Client: My nanobody covers a patch of strand and loop on a bacterial dinitrogenase iron-molybdenum cofactor biosynthesis domain-containing protein.

The target sequence is: MKVGVVLEDEKGLNGDVCAHFGQCKYFLIADIDNDKKKIININIVPNLAQHGGGGCVAVDEILKHNVTHVIAGGMGMGAQQKFLSAAVKVFGCSGKVQTALDNLMKDSLGGIDPCLDHGKGDECH

The starting nanobody is: QVQLQESGGGLVQAGGSLRLSCAASGSLIKFMVVGWYRQAPGKEREQVAGINTDGDTYYADSVKGRFTISRDNDTVYLQMNSLKPEDTAVYYCAADFNGSVPEPDDYLYWGQGTQVTVSS

Computed backbone of the complex, before any changes:
């Protein structure tokens, strides 16, 4: 599977998940071997929509990387609907990128929960 | 696909020092847990040192106080001081995006190895 994570900072896998999907400078794209439950590669790519257009334009940017899953701390309803239409699963998680990916691989994120943009951070559920 | 490259091996007299380096393609080493392994002829491969992304380290008892593992964003280093003839081996860098130190097993990526020879 191919997982897109919005990055809070420039630390990539060592950093934090971004709270605001459409406003972050970078995505981390992780290739995961689902049988081994291991990250086999990562790629850090710019969010070319960061200068305008908000979350819906950022969806178009991350979809160019053929993601099947997306993790963010928060996301507007329009962006969530675009991911749903693209058959991409969306997960809410705050905190460390590595922890979010580990929980996704263990199915600890409890399946799909698109309840991200509430004016507060989600607790990864 | 991640490619690992070791460097810094060679011939050294007993009591001398060498510094091994390990880098990953795409500058990915900074995101990886890394182990240094060695294998002498006729012996099993053994982990001598490890370092995670938080900087926590592991050392085998046979090298404690003589070897130091460290990292920067681009490279993981193994500083080998007070070298002994029994340190003669091929040294391998191994890396994985997932793992805790000490992890004795099956790193996903391995370098081709660098020879270290310590003469009497």
């Amino acid at each position: 599977m191919k997982v897109g994570v919005v990055l809070e900072d420039e630390k990539g896998l060592n950093g934090d998940v971004c709270a605001h999907f459409g406003q972050c400078k970078y995505f981390l794209i992780a290739d995961i071997d689902n049988d081994k439950k291991k990250i086999i590669n990562i790629n850090i790519v710019p969010n070319l929509a960061q200068h305008g257009g908000g979350g819906c334009v950022a969806v178009d940017e991350i979809l160019k990387h053929n993601v099947t899953h997306v993790i963010a701390g928060g996301m507007g309803m329009g962006a969530q609907q675009k991911f749903l239409s693209a058959a991409v699963k969306v997960f809410g998680c705050s905190g460390k990128v590595q922890t979010a990916l580990d929980n996704l691989m263990k199915d600890s994120l409890g399946g799909i929960d698109p309840c991200l943009d509430h004016g507060k951070g989600d607790e990864c559920h | 696909q991640v490619q690992l490259q070791e460097s810094g091996g060679g011939l050294v007299q007993a009591g001398g020092s060498l510094r091994l380096s390990c880098a990953a393609s795409g500058s990915l080493i900074k995101f990886m847990v890394v182990g240094w392994y060695r294998q002498a002829p006729g012996k099993e491969r053994e982990q001598v040192a490890g370092i995670n992304t938080d900087g926590d380290t592991y050392y085998a008892d046979s090298v404690k106080g003589r070897f130091t593992i460290s990292r920067d964003n681009d490279t993981v280093y193994l500083q080998m001081n007070s070298l002994k003839p029994e340190d003669t081996a091929v040294y391998y860098c191994a890396a994985d995006f997932n793992g805790s130190v000490p992890e004795p097993d099956d790193y996903l990526y391995w370098g081709q190895g660098t020879q270290v020879t310590v003469s009497s």

Consultant: On that patch, the target's G12, L13 and N14 face the binder's CDR1, and its strand from K38 to I42 lies mainly against CDR3. Numbering is sequential along each chain, with no antibody scheme. Every structure and binding outcome here is computed, not measured. Each trial is compared with the working design, the best so far.

Client: Is the binder mutation L28->Y favourable or unfavourable for binding?

Consultant: Unfavourable, by prediction. Both leucine and tyrosine at this CDR1 position rest on target I42, and binder F31 even adds a contact with target K11. The contacts don't explain the decline. Leucine stays.

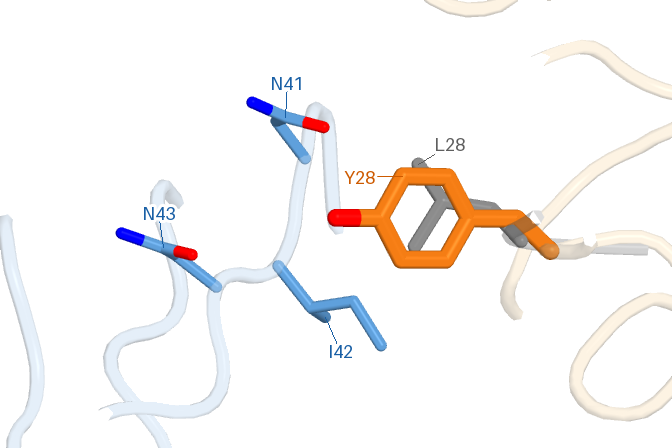
L28->Y beside target N41, I42 and N43, with the old side chain gray, the new one orange and target residues blue. Throughout, dashed lines are the polar contacts of just the one model drawn; the text follows the consensus of the predictions, so the two can differ.

Client: Is F97->M + Y109->P expected to bind less well than the working design?

Consultant: Yes, much weaker binding is predicted, with no reliable pose. In CDR3, F97 covers target L13 and I39 through I42, while Y109 hydrogen-bonds to the backbone of target I40. Methionine lacks the broad ring and proline constrains the binder's backbone, so either could be responsible.

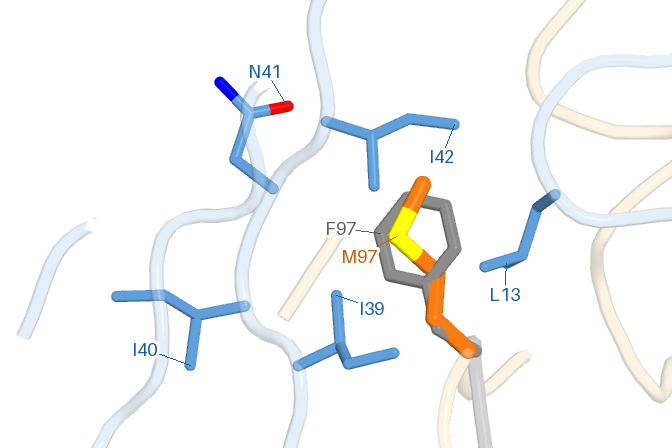
F97->M, laid onto the earlier design's pose, with target L13 and I39 through I42.

Client: In your opinion, does K30->H + N98->Y push predicted affinity up or down?

Consultant: Sharply down, in the prediction, and the binder has no convincing placement. K30 in CDR1 makes a backbone hydrogen bond to target N14. N98 in CDR3 just brushes target K37, K38, I39, Q98, D102 and M105. Tyrosine may be too bulky there, but the two mutations can't be separated.

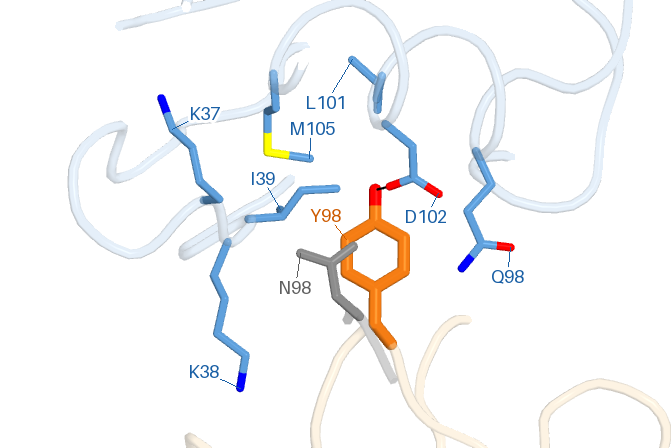
N98->Y among target K37, K38, I39, Q98, D102 and M105.

Client: Does N52->S favour or disfavour binding?

Consultant: It is predicted to do neither. This CDR2 position makes no lasting target contact with either small polar side chain. The working design keeps asparagine.

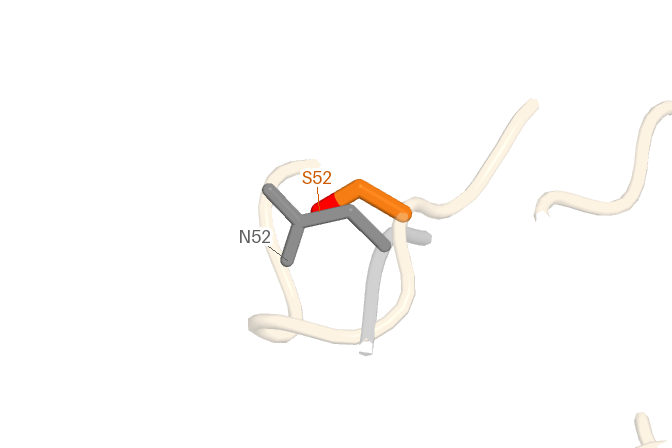
N52->S, with no target residue near enough to draw.

Client: Tell me whether N98->D alone is favourable or unfavourable.

Consultant: Strongly unfavourable, as modelled, leaving no trustworthy pose. Aspartate is about the size of asparagine but is negatively charged and loses the amide's hydrogen-bond donor. Despite the target lysines nearby, this spot seems to suit a small neutral amide, perhaps because target D102 is also close. Light contact doesn't make a position free to change.

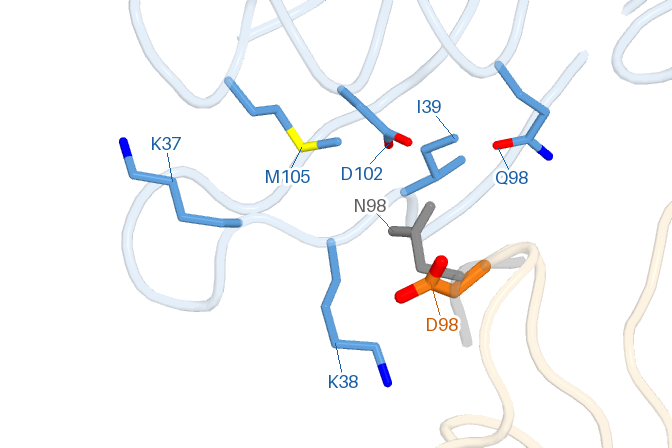
N98->D with target K37, K38, I39, Q98, D102 and M105.

Client: Is weaker binding predicted for F31->Y + Y109->F?

Consultant: No, better binding is predicted. Y31 in CDR1 keeps the ring's contacts with target G12, L13, N14 and I42, though I44 drops out. F109 exchanges the hydrogen bond to target I40's backbone for packing against that residue, plausibly a good match of nonpolar surfaces. This trial can't divide the credit, and both mutations enter the working design.

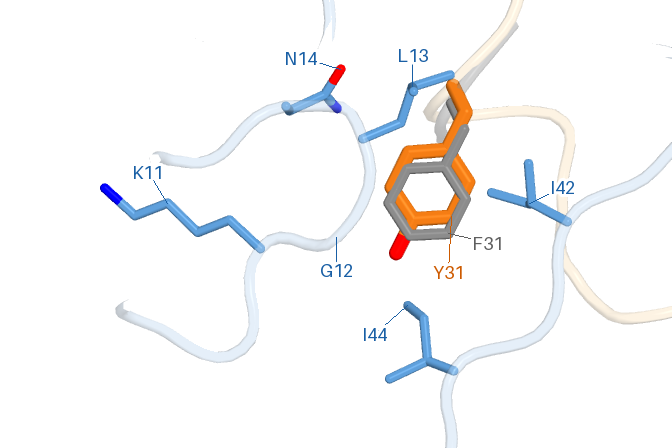
F31->Y with target K11 through N14, I42 and I44.

Client: Which way does L28->E + Y31->V move the computed affinity?

Consultant: Far down, the prediction says, with no dependable pose. Glutamate puts a charge where leucine meets target I42, and valine is much shorter than the ring spanning target G12, L13, N14 and I42. Either could undo CDR1's hold on this largely nonpolar surface.

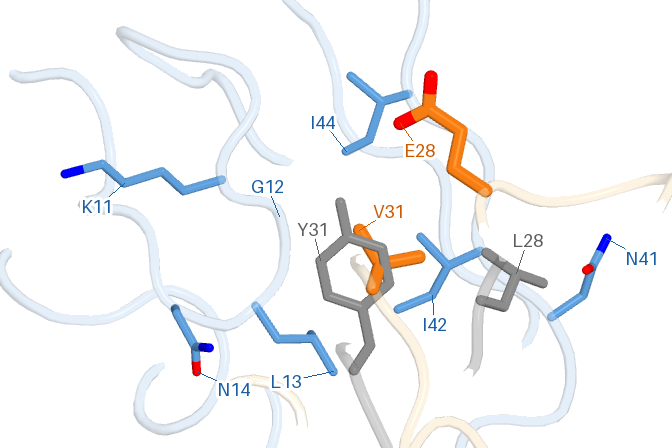
L28->E + Y31->V with target K11 through N14, N41, I42 and I44.

Client: Comment on whether G99->Q helps or hinders binding.

Consultant: It does neither in the model. Glycine and glutamine at this CDR3 position both only graze target Q98, so there appears to be room but little to gain. Glycine stays.

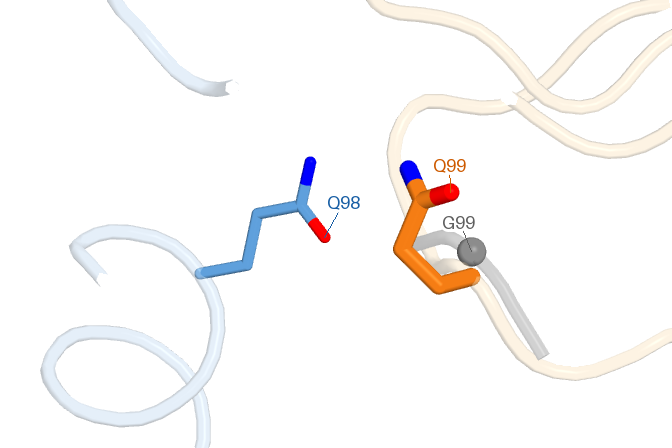
G99->Q near target Q98.

Client: Is F97->W + N98->L favourable or unfavourable?

Consultant: Very unfavourable, by prediction, and no pose is convincing. Tryptophan enlarges the ring lying on target L13 and I39 through I42, while leucine removes the neighbouring amide. Since changing binder N98 alone can cause such a fall, tryptophan's own effect is unknown.

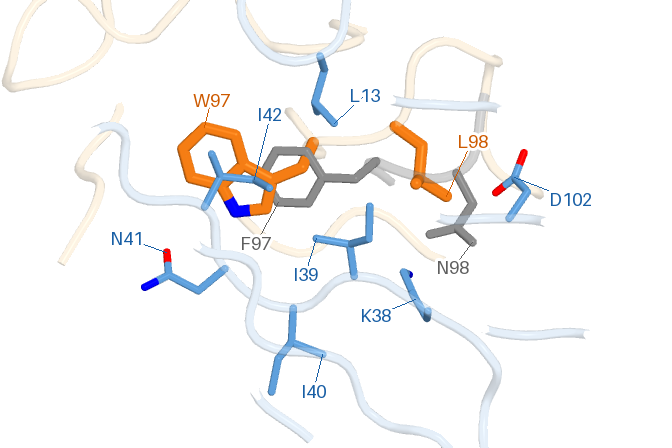
F97->W + N98->L with target L13, K38 through I42, and D102.

Client: Would Y31->L + N98->D be expected to bind less well than the working design?

Consultant: Yes, far weaker binding is predicted, without a reliable pose. Leucine removes the ring from target G12, L13, N14 and I42, but N98->D was already this damaging alone. We learn little about leucine.

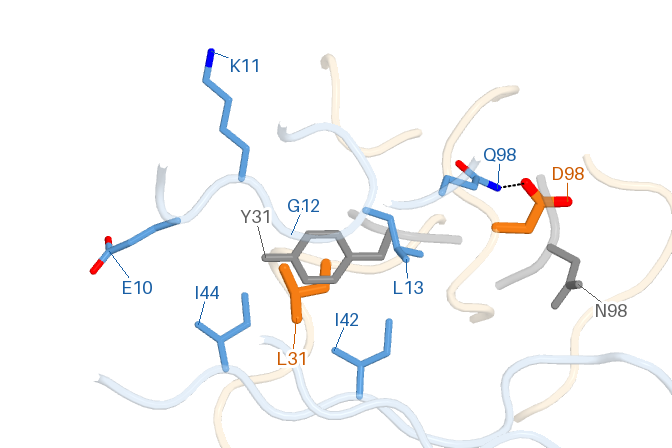
Y31->L + N98->D with target E10 through L13, I42, I44 and Q98.

Client: I'd welcome your view on whether D56->S raises or lowers the modelled affinity.

Consultant: It raises predicted affinity. Neither residue at this CDR2 position holds a steady target contact, yet binder N98 now packs against target K38, and binder L108 against target K36. The effect of removing the charge seems indirect, and the contacts don't show how it arises. S56 is carried forward.

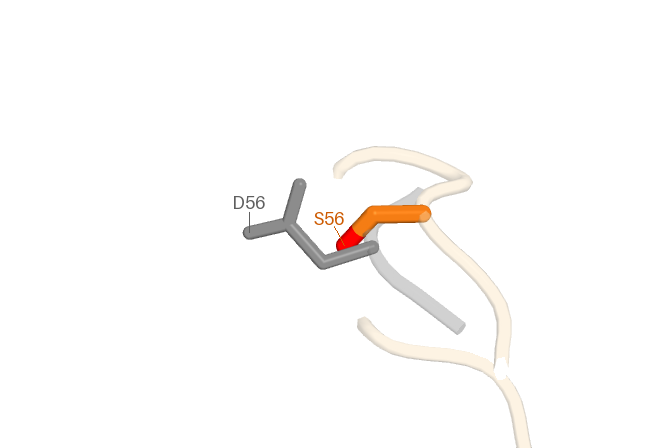
D56->S, with no target residue within drawing range.

Client: Does Y107->F work for or against binding?

Consultant: For it, in the prediction. Neither ring at this CDR3 position touches the target consistently. However, binder N98 gains a hydrogen bond to target K37's backbone and packs on target I39, while the two contacts gained with D56->S disappear. Removing the hydroxyl may let the loop settle differently. F107 joins the working design.

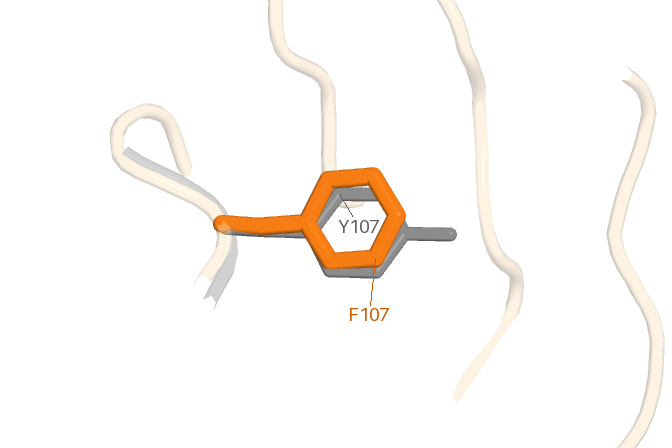
Y107->F, with no target residue close enough to show.

Client: State whether L108->S is favourable or unfavourable.

Consultant: It is predicted to be unfavourable. Leucine in CDR3 lies against target I40, whereas serine only skims target K38. Binder N98 also loses its bond to target K37 and its packing on I39. The larger nonpolar side chain probably helps seat the whole loop, and it stays.

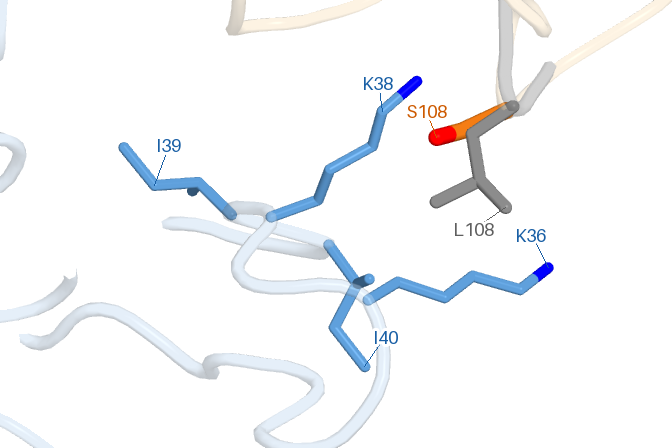
L108->S with target K36, K38, I39 and I40.

Client: Is weaker binding expected with D106->Y?

Consultant: Yes, weaker binding is predicted. D106 in CDR3 forms a salt bridge and a backbone hydrogen bond with target K38, and tyrosine merely packs against that lysine. Binder N98 again loses its contacts with target K37 and I39. Packing seems a poor substitute for the charge pair, so aspartate remains.

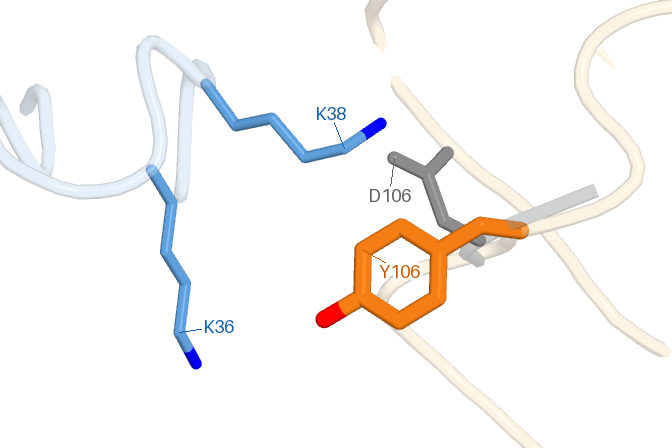
D106->Y with target K36 and K38.

Client: Does Y31->F push predicted affinity up or down?

Consultant: Neither direction, it seems from the prediction. In the current design, either ring covers target G12, L13, N14, I42 and I44, so the hydroxyl looks dispensable. That suggests Y109->F supplied the earlier paired gain, although the background has since changed. Tyrosine stays.

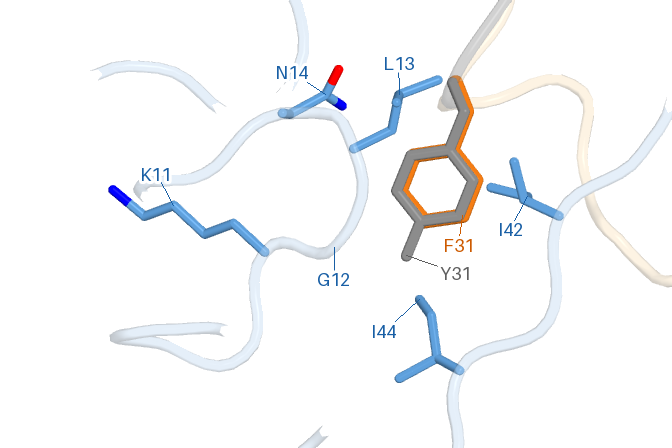
Y31->F with target K11 through N14, I42 and I44.

Client: Which design comes out best overall?

Consultant: The one carrying F31->Y + D56->S + Y107->F + Y109->F. It is predicted to bind far better than the start, with a confidently modelled interface.

Its sequence is: QVQLQESGGGLVQAGGSLRLSCAASGSLIKYMVVGWYRQAPGKEREQVAGINTDGSTYYADSVKGRFTISRDNDTVYLQMNSLKPEDTAVYYCAADFNGSVPEPDDFLFWGQGTQVTVSS

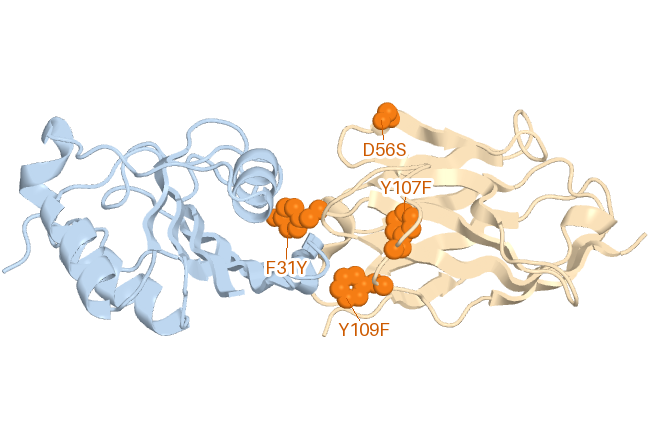
The final complex, with the target pale blue, the binder pale orange and side chains that differ from the start as orange spheres.

Client: So what does this target want from a binder?

Consultant: The predictions favour nonpolar cover over its leucine and isoleucines. That means binder L28 on target I42, phenylalanine or tyrosine at binder 31 across the target's G12 to N14 loop, binder F97 between target L13 and the strand, and binder L108 and F109 on target I40.

Polar anchors complete the modelled interface. Binder D96 and D106 form salt bridges with target K38, binder N98 hydrogen-bonds to the backbone of target K37 and I39, and binder K30 makes a backbone hydrogen bond with target N14. Away from direct contact, serine at binder 56 and phenylalanine at 107 are preferred.

The predictions argue against aspartate at binder 98 above all, and against tyrosine at 28 or 106 and serine at 108. Replacing F97 or K30, or removing the ring at 31, also looks risky, though those changes appear only in pairs.